# Nanobody variants against a holo-[acyl-carrier-protein] synthase

A surface that mixes tryptophans and other hydrophobic side chains with arginines and carboxylates poses an awkward problem: a binder has to cover the greasy parts without burying a charge that has no partner. This mostly helical site on holo-[acyl-carrier-protein] synthase from Planctomycetia is such a surface.

Target sequence: MEILGLGTQVMECARVRQLLDEHADAFLRQVYTDREVRFCNAKRQTTEQYTALWAAKEAVFRALGTTWKRGMNWTDVEIFCDPGTPPHATVSGATRELMTARGANHVMLTLAFCRSFATATAIAGRAAGPPVPEDTALDD

Starting nanobody: EVQLVESGGGLVQPGRSLTLSCAASGFDVDINLVGWYRQAPGKQRELVAAIYDEELNYADSVKGRFTISRDNAKNSIYLQMNSLRPEDTALYYCAAFIAGQYRSYWGQGTQVTVSS

Computed backbone of the complex, before any changes:
Amino acid sequence: MEILGLGTQVMECARVRQLLDEHADAFLRQVYTDREVRFCNAKRQTTEQYTALWAAKEAVFRALGTTWKRGMNWTDVEIFCDPGTPPHATVSGATRELMTARGANHVMLTLAFCRSFATATAIAGRAAGPPVPEDTALDD
Amino acid sequence: EVQLVESGGGLVQPGRSLTLSCAASGFDVDINLVGWYRQAPGKQRELVAAIYDEELNYADSVKGRFTISRDNAKNSIYLQMNSLRPEDTALYYCAAFIAGQYRSYWGQGTQVTVSS
Repeated sequence: MEILGLGTQVMECARVRQLLDEHADAFLRQVYTDREVRFCNAKRQTTEQYTALWAAKEAVFRALGTTWKRGMNWTDVEIFCDPGTPPHATVSGATRELMTARGANHVMLTLAFCRSFATATAIAGRAAGPPVPEDTALDD
Repeated sequence: EVQLVESGGGLVQPGRSLTLSCAASGFDVDINLVGWYRQAPGKQRELVAAIYDEELNYADSVKGRFTISRDNAKNSIYLQMNSLRPEDTALYYCAAFIAGQYRSYWGQGTQVTVSS
């Protein structure tokens, strides 16, 4: 895989707790998909999970050589943390257009958290490896 | 510097209407979560109405009576409050969540009092 970018992000869990308390569903709708909300709410360390997923989205933007800005949505990046597999991300919308324009077709991701902080690191690259999550819909 | 300045509060009779305005500076209302919250004496602050992108979110208690709107050119948001009731009496805050800064900002509030 050719590496085109690397990004990392650290976030305070207490900040995310405050935003959840202040804005509830309005905040969640801005940053997370419905699937991500259901995933995080099922966890004992709920706030830490939300924090880790948000850090992961920012790490992906940074790996693509940008940060969140006008025309992009946080939900363009969706994070999957299934048991027994490495975390991964899918990229859609305007952020996918940016990803393609910069020559990337693959994102690698790792994340971790404790009570106080979450962190994530992403690598954007070009690979001929496993298809992007929407591979069955691309026959046209 | 991020600022939110509310105006338009006051004393009104039940059944009447009132429009709140919030002038924002230091960030763009068109790309951030912005909205109105209220706090009555002895109660917790609650969401009244919020707008993000094209998505609207209203508290059940105000649906059909209140309308949030946004004017991107004036960088302002508004709350049209119709059919006001005594239970709408509260301090109304304009607030924004700025995701790129990982924080929210609050105005000082404008008082709305609905009584005979």

The structures and binding effects here may be plausible, but all are computed and none measured. Each round makes substitutions in the template, meaning the best design so far, and is judged against it. Numbering runs sequentially along each chain and follows no antibody scheme.

## 1. Ser104 to Thr

Changing Ser104 to Thr in CDR3 leaves predicted binding about the same. Either side chain hydrogen-bonds to the target's Glu22 and His23 and rests against that histidine. The hydroxyl is preserved and the extra methyl finds no new partner, so the template keeps serine.

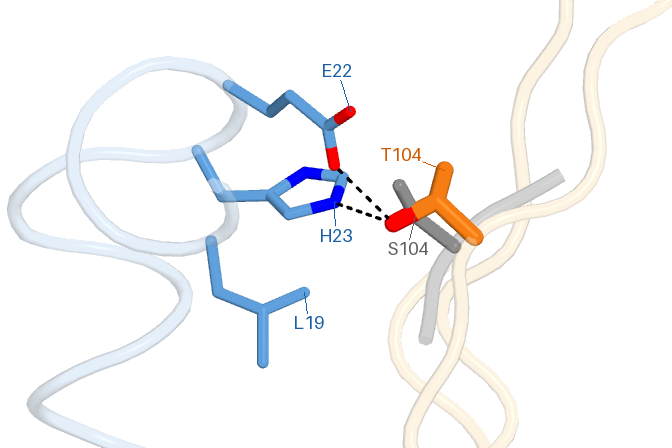
Ser104 to Thr, with the old side chain gray, the new one orange, and target residues Leu19, Glu22 and His23 blue. Here and below, any dashes link polar atoms that lie close in one sampled model; the text goes by what most predictions agree on, which may be fewer bonds.

## 2. Ile31 to Val

With Ile31 changed to Val in CDR1, the design scores about level with the template, which stays as it is. Valine lies against the target's loop residues Trp68 and Arg70, just as isoleucine does. A branched hydrocarbon one carbon smaller apparently suffices.

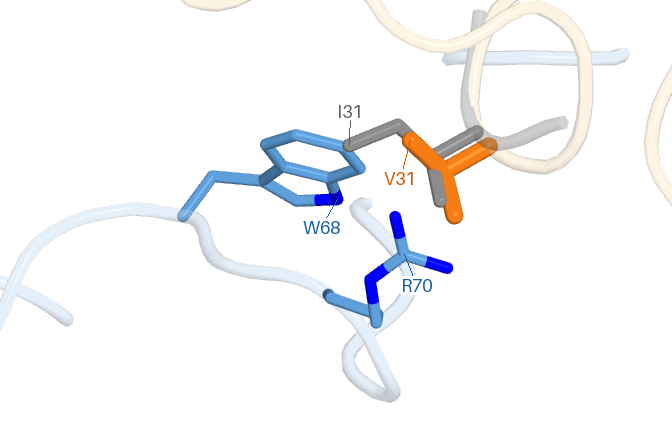
Ile31 to Val, beside target residues Trp68 and Arg70.

## 3. Tyr52 to Trp and Tyr102 to Arg

Tyr52 to Trp in CDR2, together with Tyr102 to Arg in CDR3, gives a poorer predicted binder, and neither is kept. Tryptophan retains the contact that Tyr52 makes with the target's Gln30.

Tyr102 sits against target Met11 and Trp54 and hydrogen-bonds to Glu58. Arginine preserves that packing and forms a salt bridge with Glu58, but also brings its charge near the target's Arg62. Repulsion may outweigh the new ion pair, though this round cannot separate the two substitutions.

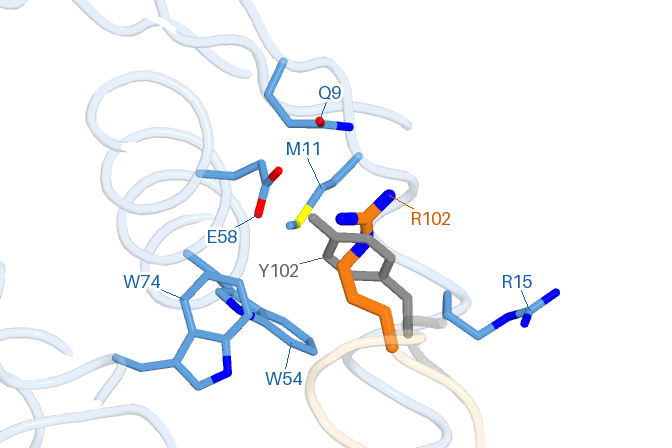
Tyr102 to Arg, among target residues including Met11, Trp54 and Glu58.

## 4. Phe97 to Tyr and Arg103 to Glu

The CDR3 pair Phe97 to Tyr and Arg103 to Glu scores far below the template and is dropped. Phe97 nestles among the target's Leu19, His23, Phe27, Gln30 and Trp54, whereas Arg103 only grazes target Arg15 and Leu19.

The variant cannot be placed reliably on the target, so there are no new contacts to read. A hydroxyl forced into largely hydrophobic surroundings is a reasonable suspect, but the charge reversal could contribute too.

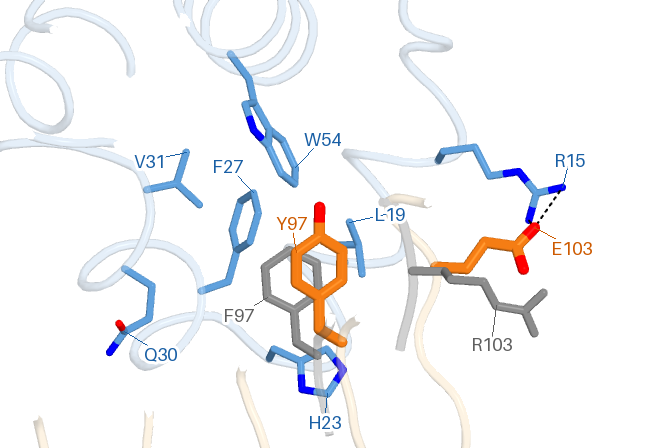
Phe97 to Tyr and Arg103 to Glu, with target residues including Arg15, Leu19, His23, Phe27 and Trp54.

## 5. Asn57 to Phe

Asn57 to Phe in CDR2 makes a better predicted binder. Asparagine hardly reaches the target's Ala26, while the phenyl ring lies against Ala26 and Arg29. The gain probably comes from covering the alanine methyl and part of the long arginine side chain, both good partners for an aromatic face. Phe57 enters the template.

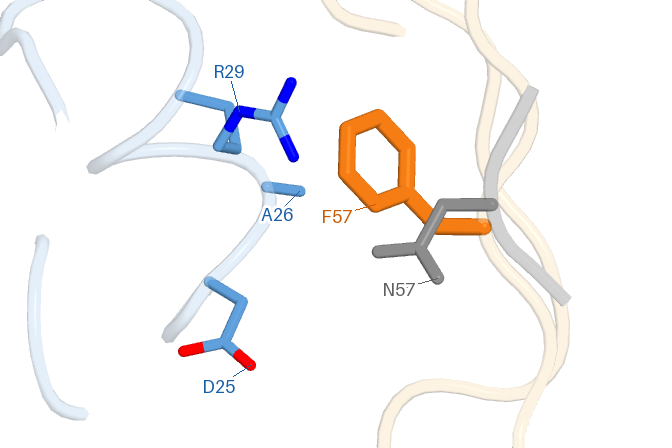
Asn57 to Phe, beside target residues Asp25, Ala26 and Arg29.

## 6. Asp28 to Pro and Ile31 to Val

Combining Asp28 to Pro with Ile31 to Val in CDR1 yields a poorer predicted binder, so the template stands. Proline gives up the aspartate's salt bridge to target Arg70 and merely brushes that residue. Valine still meets Arg70 but loses the target's Trp68.

Since valine alone is tolerated in round 2, albeit on an earlier template, proline is the likelier cause. It removes a charge and may also reshape the loop.

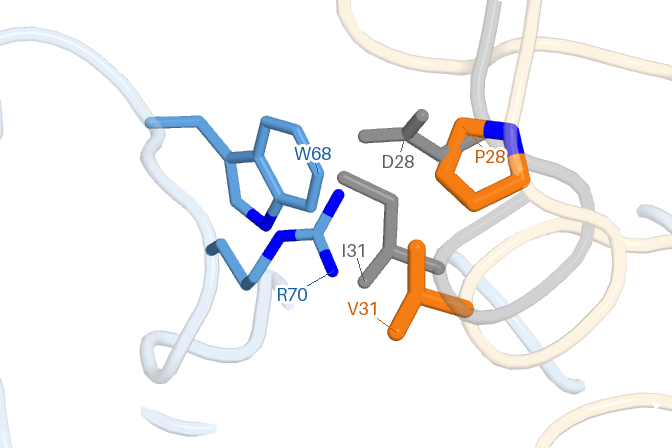
Asp28 to Pro and Ile31 to Val, with target residues Trp68 and Arg70.

## 7. Leu33 to Tyr

Leu33 to Tyr in CDR1 scores far below the template and is set aside. Leucine fits against the target's helical residues His23 and Ala26, and with tyrosine no dependable bound arrangement emerges. The longer, rigid ring may simply lack room against the helix.

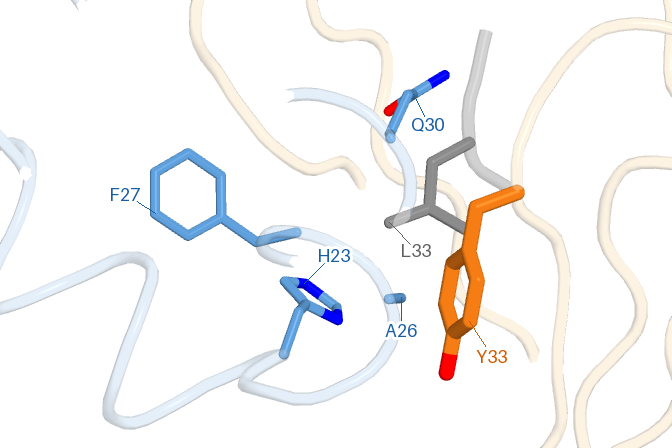
Leu33 to Tyr, near target residues His23, Ala26, Phe27 and Gln30.

## 8. Tyr102 to Arg

On its own, Tyr102 to Arg gives a far poorer predicted binder. In this template the tyrosine covers target Met11 and Trp54, hydrogen-bonds to Glu58, and has a backbone hydrogen bond with Arg15. The arginine variant's position on the target is uncertain.

Taken with round 3, this suggests that a positive charge facing Glu58 cannot replace an aromatic ring with a neutral hydroxyl. Tyrosine stays.

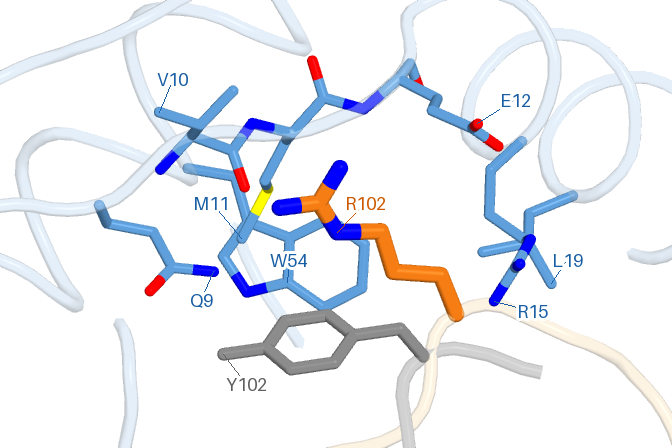
Tyr102 to Arg, laid onto the earlier design's pose, with target residues including Met11, Arg15 and Trp54.

## 9. Ser104 to Thr

Ser104 to Thr, now in the design carrying Phe57, scores above the template and is adopted. Here serine hydrogen-bonds to target Glu22 and His23 but no longer packs against the histidine. Threonine keeps the hydrogen bonds and restores the packing.

That may explain the difference from round 1, where serine already makes this contact. The worth of a methyl group can depend on the rest of the design.

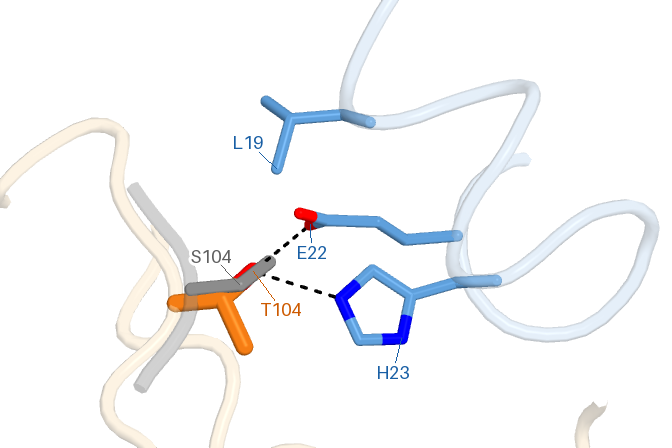
Ser104 to Thr, with target residues Leu19, Glu22 and His23.

## 10. Gly100 to Ala

Changing Gly100 to Ala in CDR3 produces a better predicted binder, which becomes the template. Glycine skims the target's Trp68, and alanine skims Trp68 and Trp74, while the binder's Tyr102 loses its packing against Trp74. These contacts do not explain the gain. Alanine might steady the loop by restricting its backbone.

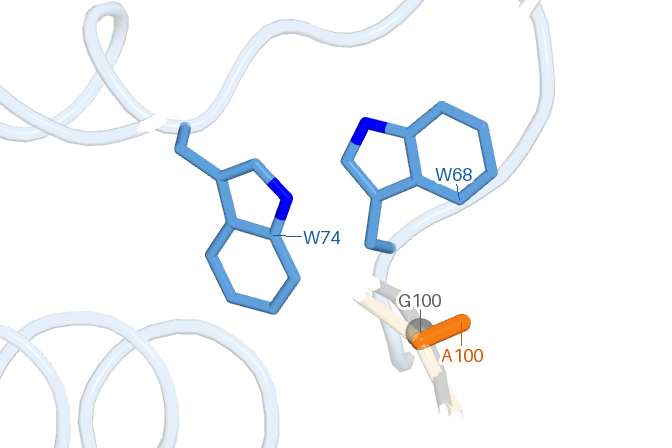
Gly100 to Ala, near target residues Trp68 and Trp74.

## 11. Ala99 to Met

Ala99 to Met in CDR3 scores far below the template, so alanine remains. Alanine rests on the target's Trp74, and methionine reaches Gln30 and Trp68 as well. Added contact does not by itself account for a loss, but the longer side chain may crowd a space that only fits something small.

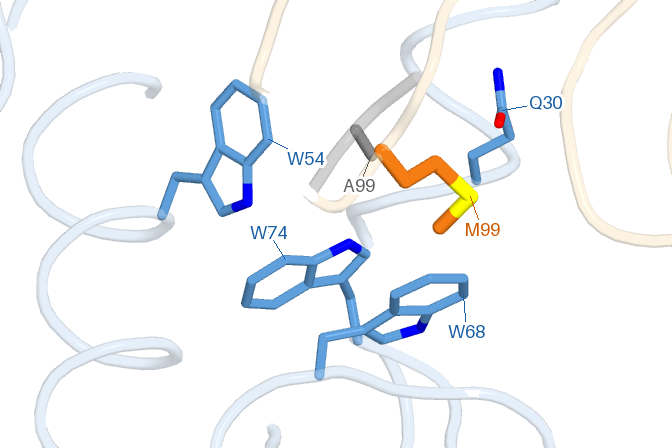
Ala99 to Met, among target residues Gln30, Trp54, Trp68 and Trp74.

## 12. Asp28 to Tyr and Ala99 to Phe

The variant pairing Asp28 to Tyr with Ala99 to Phe is a far poorer predicted binder and is not kept. Tyrosine forfeits the salt bridge to target Arg70 and finds no lasting contact. Phenylalanine, like methionine, meets target Gln30, Trp68 and Trp74, and the binder's Phe97 loses touch with Gln30.

Both the missing ion pair and crowding at position 99 fit earlier rounds, but their shares cannot be assigned.

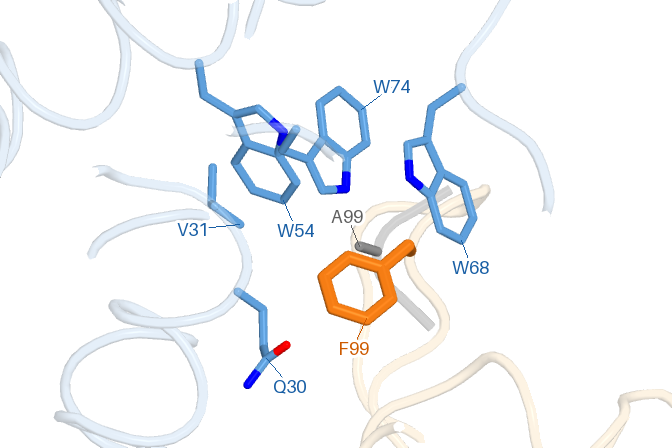
Ala99 to Phe, among target residues Gln30, Val31, Trp54, Trp68 and Trp74.

## 13. Ile31 to Thr

Ile31 to Thr scores below the template, which retains isoleucine. Threonine holds the contact with target Arg70 but loses Trp68. It is about the size of the valine tolerated in round 2, so the likely trouble is polarity: a hydroxyl suits an indole face less well than a methyl does.

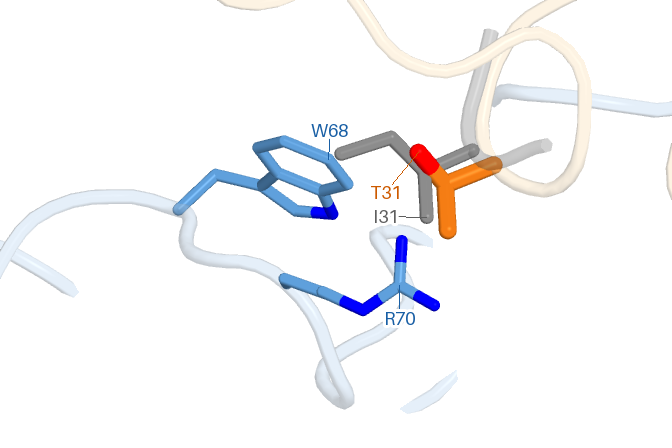
Ile31 to Thr, beside target residues Trp68 and Arg70.

## 14. Phe57 to Arg

With Phe57 changed to Arg, the design is a far poorer predicted binder. Arginine lies against target Asp25 and Ala26 and forms a salt bridge with Asp25. However, it trades the ring's packing on target Arg29 for a positive charge close to that residue. Repulsion and lost packing together seem to outweigh the salt bridge, and phenylalanine stays.

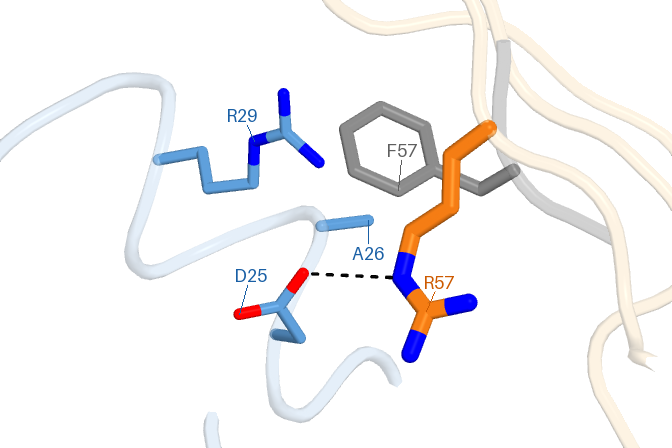
Phe57 to Arg, with target residues Asp25, Ala26 and Arg29.

## 15. Glu55 to Lys and Phe97 to Leu

Glu55 to Lys in CDR2, combined with Phe97 to Leu in CDR3, scores above the template, and both are carried forward. Position 55 exchanges a salt bridge with target Arg29 for a hydrogen bond to its backbone. Leucine keeps contact with target Leu19, His23 and Phe27 but relinquishes Gln30 and Trp54.

Meanwhile, the binder's Ala99 gains packing against target Trp54, and its Tyr102 against target Arg15. The smaller leucine may let CDR3 settle closer, but neither substitution is tested alone, so the credit belongs to the pair.

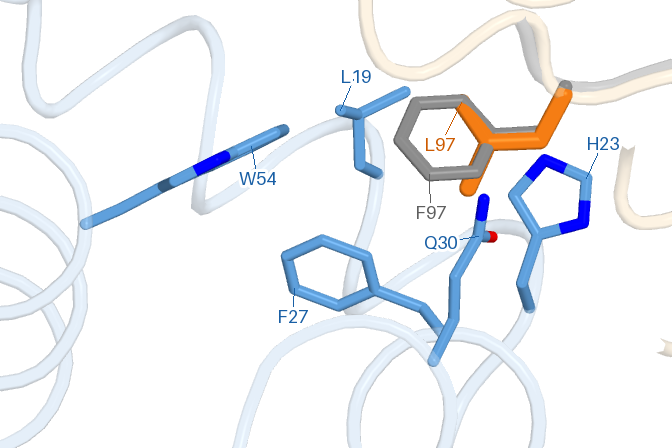
Phe97 to Leu, among target residues Leu19, His23, Phe27, Gln30 and Trp54.

## What this target wants

The best design overall comes from round 15 and carries Lys55, Phe57, Leu97, Ala100 and Thr104. It is a far better predicted binder than the start, and its interface is modelled with confidence.

Final sequence: EVQLVESGGGLVQPGRSLTLSCAASGFDVDINLVGWYRQAPGKQRELVAAIYDEKLFYADSVKGRFTISRDNAKNSIYLQMNSLRPEDTALYYCAALIAAQYRTYWGQGTQVTVSS

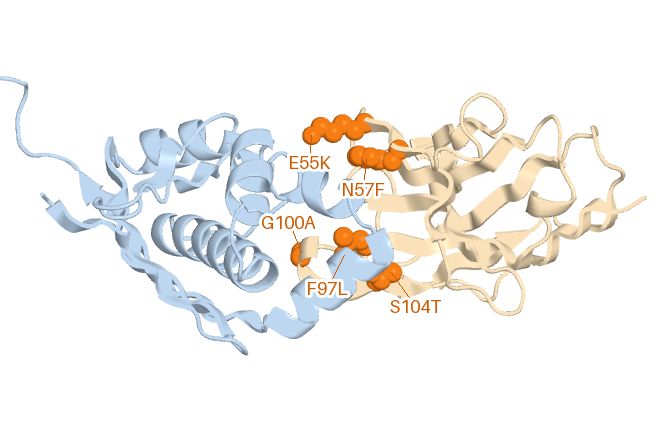
The final complex, with the target pale blue, the binder pale orange, and side chains that differ from the start as orange spheres.

The predictions favor a closely fitted CDR3. That means tyrosine at 102 for the target's Met11, Arg15, Trp54 and Glu58, a nonpolar residue such as leucine at 97 for Leu19, His23 and Phe27, and small alanines at 99 and 100 beside the target's tryptophans. Target Glu22 and His23 are served by a hydroxyl at binder position 104, preferably threonine in this setting, and by framework residues Tyr37 and Trp106, which are never varied.

In CDR1, the favored arrangement has Asp28 and Asp30 pairing with target Arg70, a branched hydrocarbon at 31 against Trp68, and leucine at 33 against the helix. In CDR2, Tyr52 covers target Gln30, a phenyl ring at 57 covers Ala26 and Arg29, and Lys55 reaches that arginine's backbone.

The predictions disfavor bulk at binder position 99, tyrosine at 33, a polar residue at 31, and arginine at 57 or 102, where a salt bridge comes with a like charge nearby. Tyrosine at 97 and loss of Asp28 also look unfavorable, though that evidence comes only from paired substitutions.